Biochemist: How does this 68-residue minibinder sit on its target, a DUF4440 domain-containing protein from Alphaproteobacteria?

Target: MREDIEAVDREFEAAMKAGNALGLAGVYTTTGQALPPNAATVSGKEDIAAFWQGAIDMGVTGVELESVELEELGDTAIQVGHFTLKTADGSVADNGKYIVIWKQEDGAWKWHRDIWNSSNPVA

Starting design: MTFLERAIAAYARLSEERRRRIFKNLFGLSDEEIDEYLASSSLEEQALRLYRSMQTFLRALIAVIENQ

This is the structural model for those sequences.
Amino acid sequence: MREDIEAVDREFEAAMKAGNALGLAGVYTTTGQALPPNAATVSGKEDIAAFWQGAIDMGVTGVELESVELEELGDTAIQVGHFTLKTADGSVADNGKYIVIWKQEDGAWKWHRDIWNSSNPVA
Amino acid sequence: MTFLERAIAAYARLSEERRRRIFKNLFGLSDEEIDEYLASSSLEEQALRLYRSMQTFLRALIAVIENQ
């Protein structure tokens, strides 16, 4: 289970590096939701792909996901993690934390609910 | 320069088409909604909205623009 979840996290990182918005949306369940800070919830794979294309268009390329806690509850898992956003030269542009609620869909672990925010203060 | 001033400067260097695409996609706006938003807001207001909602992505934009 943890190996499968870490593989999906690596898939997300690789899709981000490749600028592949469809690949980013592909890690979510069919009824998955992204919950960005101070904005409306983004529901479903088509809208999630558009959302992440917006991020790609702002220059997001390097993200590192680090799982901090993982609680398995049958066909559901609750993950707390940290993210680090890096520039092409490897410096840190931002860092923050997230919770992902995982579900199994068609025998694969996927992101069902994805909420995050930066750990840097808004000035 | 303050972070917000850097954010406004970086955002302003994007083409109008790229700014439109970013907002439409990040906030899920229809063509009509984005047209109205762009017509009724300054670049400063647009950058500030990104700062408040999409801070992580805005930090990426600043890094990319300033490293050119």

Structural biologist: All the structures and outcomes here are computed predictions, untested by experiment. The binder's fifth helix sets Phe57 against target Phe51, Trp52, Ala55, Met58 and Val60, while its Thr56 and Arg59 engage target Asp94. From the second helix, Arg21 forms a salt bridge with target Asp57. Residues are the binder's unless we label them as target, and the parent is the best design so far.

Biochemist: Gln55 hydrogen-bonds to the backbone of target Asn120, and Leu61 rests on target Met58. Do p.Gln55Leu and p.Leu61Val change the binder's hold?

Structural biologist: Yes, its predicted hold is far weaker, with no reliable placement. Leucine's side chain cannot hydrogen-bond and valine has less reach, so either could be responsible.

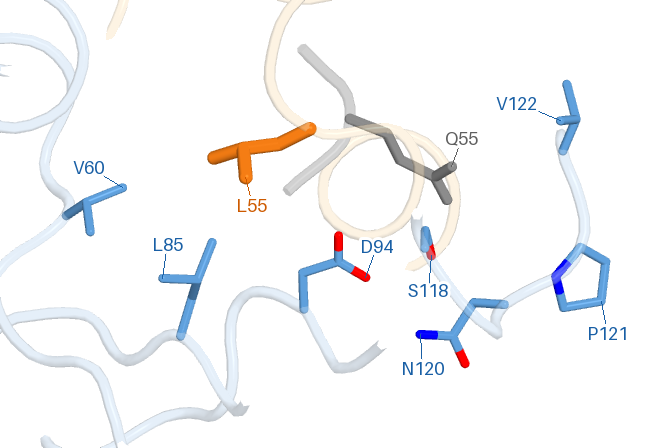
Mutation p.Gln55Leu, old side chain gray and new orange, with target residues including Asn120 and Val122 in blue. Each close-up shows one of several predicted models, with close polar atoms joined by dashes; the text counts only contacts that most of the models share.

Biochemist: Thr56 touches target Phe83 and Asp94, and Phe57 occupies that hydrophobic patch. Assume p.Thr56Glu and p.Phe57Ile. Is binding predicted to drop?

Structural biologist: Yes, sharply, and no dependable pose emerges. Glutamate may repel target Asp94, and isoleucine may underfill the patch.

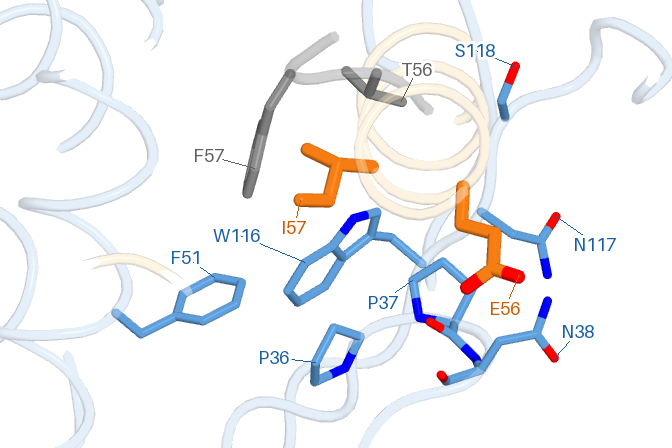
Mutations p.Thr56Glu and p.Phe57Ile laid onto the parent's pose, with target Asn38, Phe51 and Trp116.

Biochemist: Leu58 meets target Met58, while Asn67 grazes target Thr87 and Asp89. Is p.Leu58Met with p.Asn67Lys better, worse or a tie?

Structural biologist: Far better in the prediction, so this becomes the parent. Binder Met58 keeps its contact, and Lys67 lies against target Thr87 and forms a salt bridge with target Asp89. That pairing plausibly helps, though methionine may contribute.

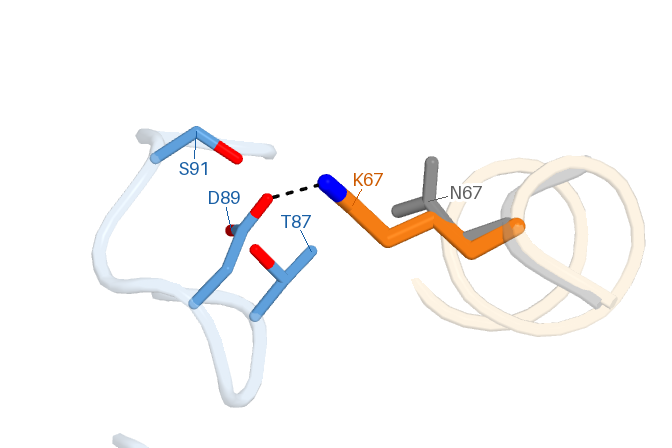
Mutation p.Asn67Lys with target Thr87, Asp89 and Ser91.

Biochemist: Ile22 contacts target Asp57 and Met58, beside the patch holding Phe57. Does p.Ile22Leu with p.Phe57Ile help, hurt or do neither?

Structural biologist: It hurts predicted binding badly, leaving the pose uncertain. Losing the aromatic ring is again a suspect.

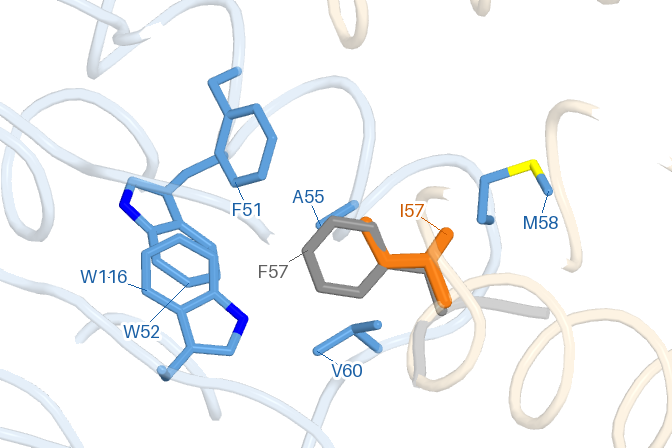
Mutation p.Phe57Ile with target Phe51, Trp52 and Met58.

Biochemist: Tyr51 hydrogen-bonds to target Ala123, Leu61 meets target Met58, and Lys67 pairs with target Asp89. Do p.Tyr51Phe, p.Leu61Thr and p.Lys67Glu alter the hold?

Structural biologist: Yes, it is predicted to loosen. Phe51 lacks the hydrogen bond, Thr61 trades packing for a polar contact, and Glu67 puts negative charge beside target Asp89. Each could cost something.

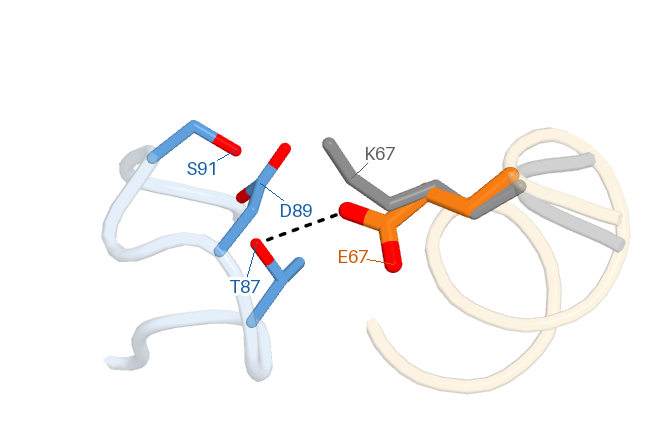
Mutation p.Lys67Glu with target Thr87, Asp89 and Ser91.

Biochemist: Ile8 and Leu29 make no steady target contact, while Gln55 touches target Asn120 and Val122. With p.Ile8Val, p.Leu29Met and p.Gln55Glu, should binding fall?

Structural biologist: Yes, a steep fall is predicted, without a trustworthy pose. Glutamate cannot donate glutamine's hydrogen bond, though the other mutations might disturb the binder's fold.

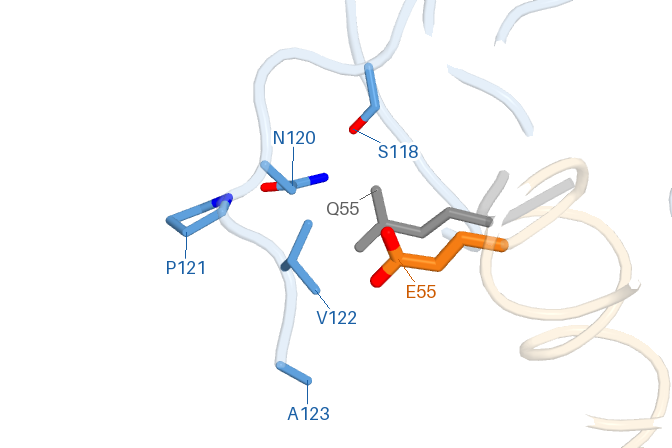
Mutation p.Gln55Glu with target Asn120 and Val122.

Biochemist: Phe57 and Leu61 both lean on target Met58. How would you tag p.Phe57Ile with p.Leu61Lys?

Structural biologist: Far worse, as modelled, and the placement is unresolved. Removing a ring and adding a charge probably suits this greasy surface poorly.

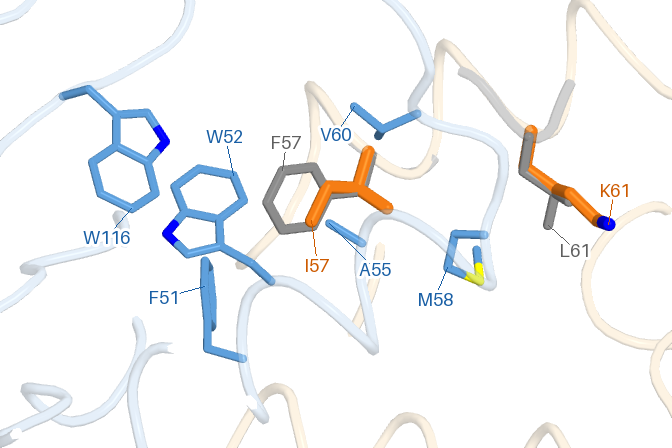
Mutations p.Phe57Ile and p.Leu61Lys with target Phe51, Trp52 and Met58.

Biochemist: Tyr51 and Thr56 hydrogen-bond to target Ala123 and Asp94 respectively, and Ala60 touches target Val60. Rate p.Tyr51Leu, p.Thr56Met and p.Ala60Leu together.

Structural biologist: They hurt predicted binding. Leu60 reaches more of the target, but both hydrogen bonds vanish, as does Leu61's backbone bond to target Met58. Extra packing apparently cannot compensate.

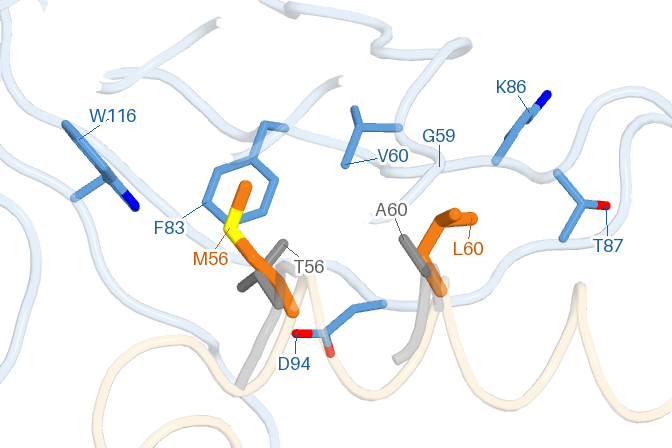
Mutations p.Ala60Leu and p.Thr56Met with target Val60, Phe83 and Asp94.

Biochemist: Phe3 brushes target Ala123, Arg52's backbone bonds to target Asn38, and Met54 meets target Pro36 and Phe51. Is the hold different with p.Phe3Leu, p.Arg52Gln and p.Met54Leu?

Structural biologist: Yes, the computed hold weakens. Leu54 no longer reaches target Pro36, but little else changes, so the cause is unclear.

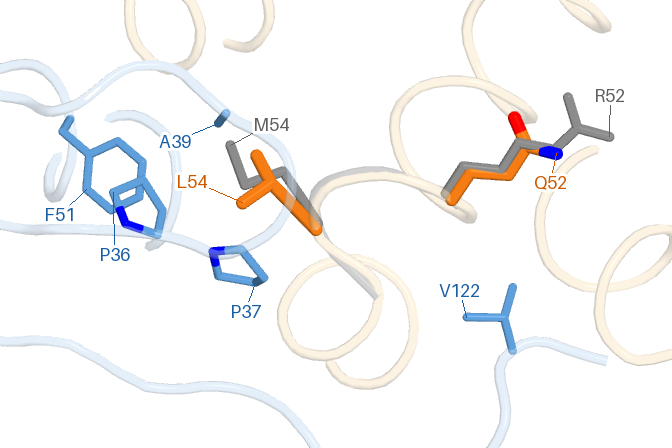
Mutations p.Met54Leu and p.Arg52Gln with target Pro36 and Phe51.

Biochemist: Ala39 has no steady contact, Thr56 touches target Phe83, Leu85 and Asp94, and Ala63 skims target Thr87 and Ala93. Assuming p.Ala39Arg, p.Thr56Ser and p.Ala63Lys, does predicted binding drop?

Structural biologist: No, it is predicted to rise, and all three carry forward. Ser56 keeps the hydrogen bond to target Asp94, Lys63 lies along target Ser91, Val92 and Ala93, and Arg39 remains unengaged. Lysine's reach may help, though its share cannot be separated.

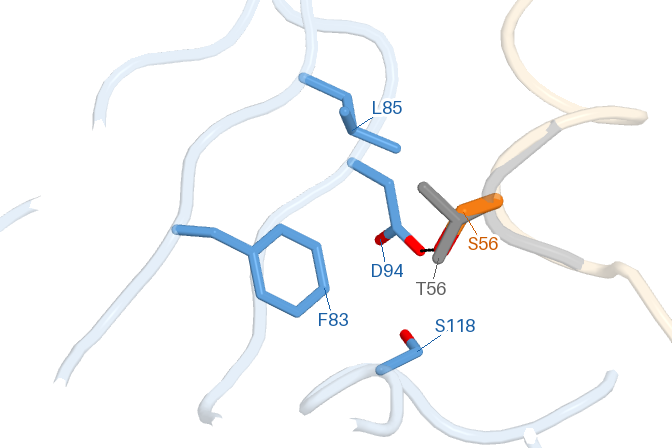
Mutation p.Thr56Ser with target Phe83, Leu85 and Asp94.

Biochemist: Ser53 bonds to the backbone of target Asn38, and Met54, in a loop, touches target Phe51. Better, worse or tied for p.Ser53Thr with p.Met54His?

Structural biologist: Better by prediction, making this the parent. Both new residues touch the target only lightly, and Gln55 switches its hydrogen bond from target Asn120 to target Ala123. The contacts do not readily explain the gain.

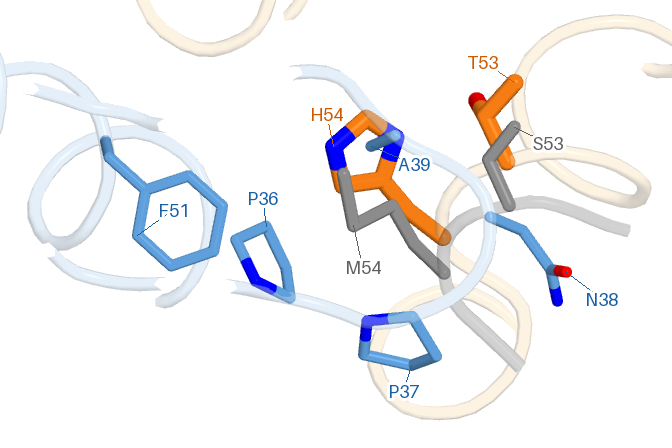
Mutations p.Ser53Thr and p.Met54His with target Asn38, Ala39 and Phe51.

Biochemist: Asn25 rests on target Ala50, and Phe57's patch now includes target Leu85. How do you rate p.Asn25Ser with p.Phe57Tyr?

Structural biologist: They greatly hurt modelled binding. Ser25 makes only glancing contacts, and Tyr57 loses target Trp52. The hydrophobic patch may not accommodate a hydroxyl.

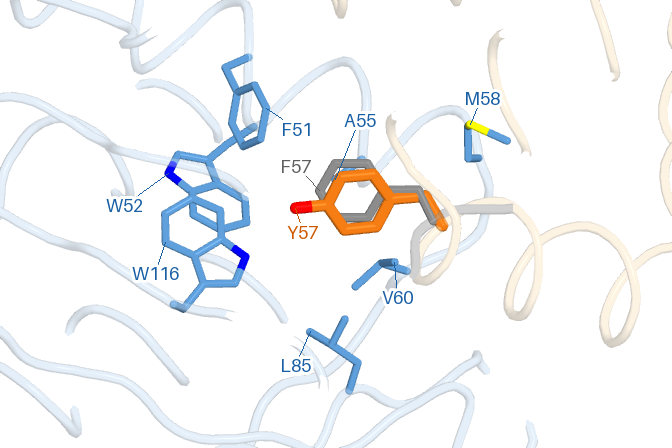
Mutation p.Phe57Tyr with target Phe51, Trp52 and Leu85.

Biochemist: Gln55 contacts target Val122 and Ala123, while binder Met58 and Leu61 meet target Met58. Do p.Gln55Tyr, p.Met58Val and p.Leu61Val change the grip?

Structural biologist: Yes, it is expected to weaken. Tyr55 and Val61 preserve their contacts, but Val58 hardly reaches target Met58, and Phe57 loses target Trp52 and Leu85. Short, branched valines may seat this helix less well.

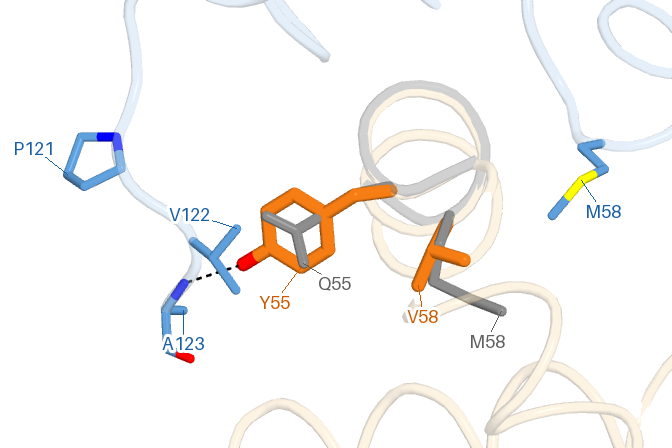
Mutations p.Gln55Tyr and p.Met58Val with target Met58, Val122 and Ala123.

Biochemist: Leu26 sits on target Phe51 and Gly54, and Ala60 only grazes the area around target Val60. Would p.Leu26Phe with p.Ala60Val lower predicted binding?

Structural biologist: No, it is predicted to stay about level, so the parent stands. Both larger residues pack more widely, but Gln55's hydrogen bond and some packing by Ser56 and Arg59 disappear, perhaps cancelling the benefit.

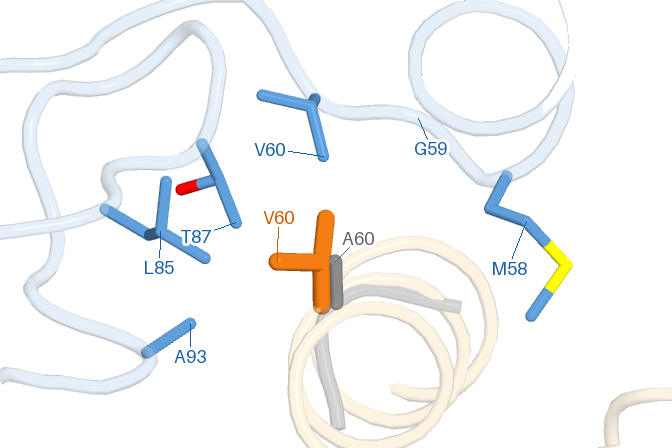
Mutation p.Ala60Val with target Val60, Leu85 and Ala93.

Biochemist: Leu26 thus still meets target Phe51 and Gly54, and Tyr51 bonds to target Ala123. Which tag fits p.Leu26His with p.Tyr51Val?

Structural biologist: Far worse, by prediction. His26 hydrogen-bonds to target Gly54 but leaves target Phe51, and Val51 loses target Ala123. Both losses probably matter.

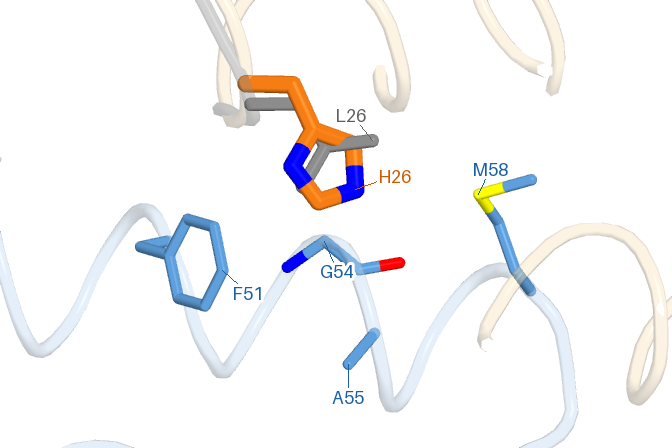
Mutation p.Leu26His with target Phe51 and Gly54.

Biochemist: Arg52 now just brushes target Asn38, Phe57 fills its patch, and Ala60 skims target Val60. Rate p.Arg52Gln, p.Phe57Met and p.Ala60Leu.

Structural biologist: They hurt computed binding severely. Gln52 changes little and Leu60 adds packing, but Met57 misses target Trp52, Val60 and Leu85. A flexible chain seems a poor substitute for the ring.

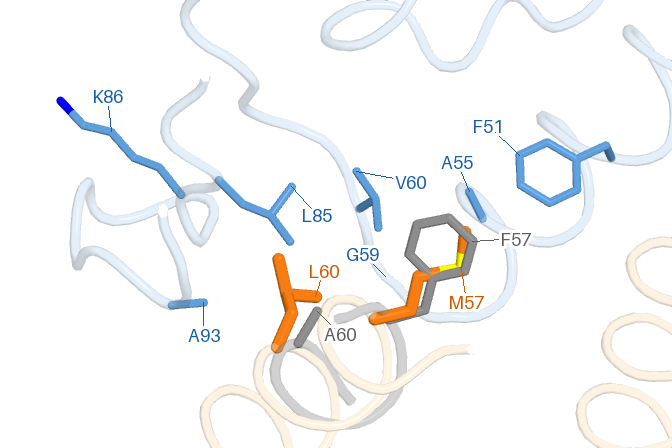
Mutations p.Phe57Met and p.Ala60Leu with target Phe51, Val60 and Leu85.

Biochemist: Leu50 and Phe57 press on target Met58, which Ala60 lightly touches. Do p.Leu50Ala, p.Phe57Leu and p.Ala60Asp affect the hold?

Structural biologist: Yes, the predicted hold is much weaker, with no credible pose. Shrinking two hydrophobic residues and putting a charge nearby likely undermines the interface core.

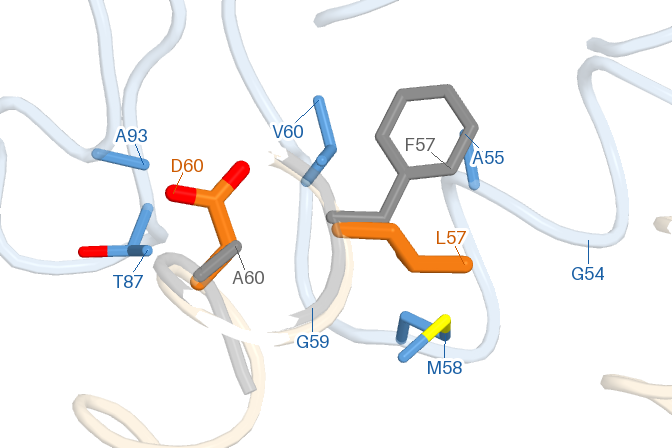
Mutations p.Phe57Leu and p.Ala60Asp laid onto the parent's pose, with target Ala55, Met58 and Val60.

Biochemist: Arg52 grazes target Asn38, and Leu61 meets target Met58 through both backbone and side chain. Given p.Arg52Tyr and p.Leu61Asp, is binding expected to drop?

Structural biologist: Yes, a large drop is predicted, and the pose shifts. Tyr52 engages target Asn38 and Val122, and Asp61 retains its contacts, but a carboxylate against methionine is probably costly.

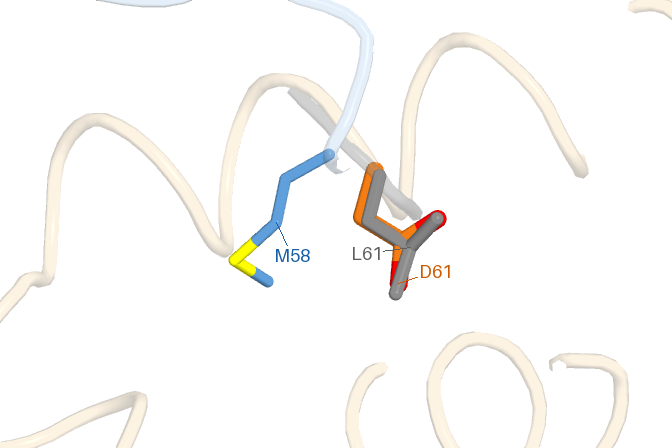
Mutation p.Leu61Asp with target Met58.

Biochemist: Which design comes out best overall?

Structural biologist: The one combining p.Ala39Arg, p.Ser53Thr, p.Met54His, p.Thr56Ser, p.Leu58Met, p.Ala63Lys and p.Asn67Lys. It is predicted to bind far better than the start, with a confidently modelled interface.

Final design: MTFLERAIAAYARLSEERRRRIFKNLFGLSDEEIDEYLRSSSLEEQALRLYRTHQSFMRALIKVIEKQ

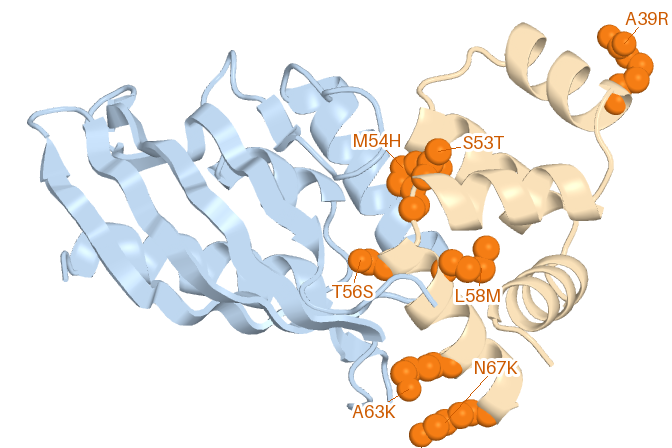
The final complex, target pale blue and binder pale orange, with side chains that differ from the start as orange spheres.

Biochemist: So what does this target want from a binder?

Structural biologist: The mutations come in groups, so individual preferences are inferences. The predictions favor phenylalanine at 57, against target Phe51, Trp52 and their neighbors, surrounded by hydrophobic side chains such as Ile22, Leu26, Leu50, Met58 and Leu61. Around that core, they favor Tyr51 and Gln55 for hydrogen bonds to the target's tail, a small hydroxyl residue at 56 and Arg59 beside target Asp94, and Lys63 along target Val92 and Ala93. Positive charges at 21 and 67 complement target Asp57 and Asp89.

They argue against replacing Phe57, even with tyrosine, removing Tyr51's hydroxyl, putting short or polar residues at 61, or placing acids beside target Asp89 and Asp94. Extra bulk at 60 adds contacts without any evident predicted gain.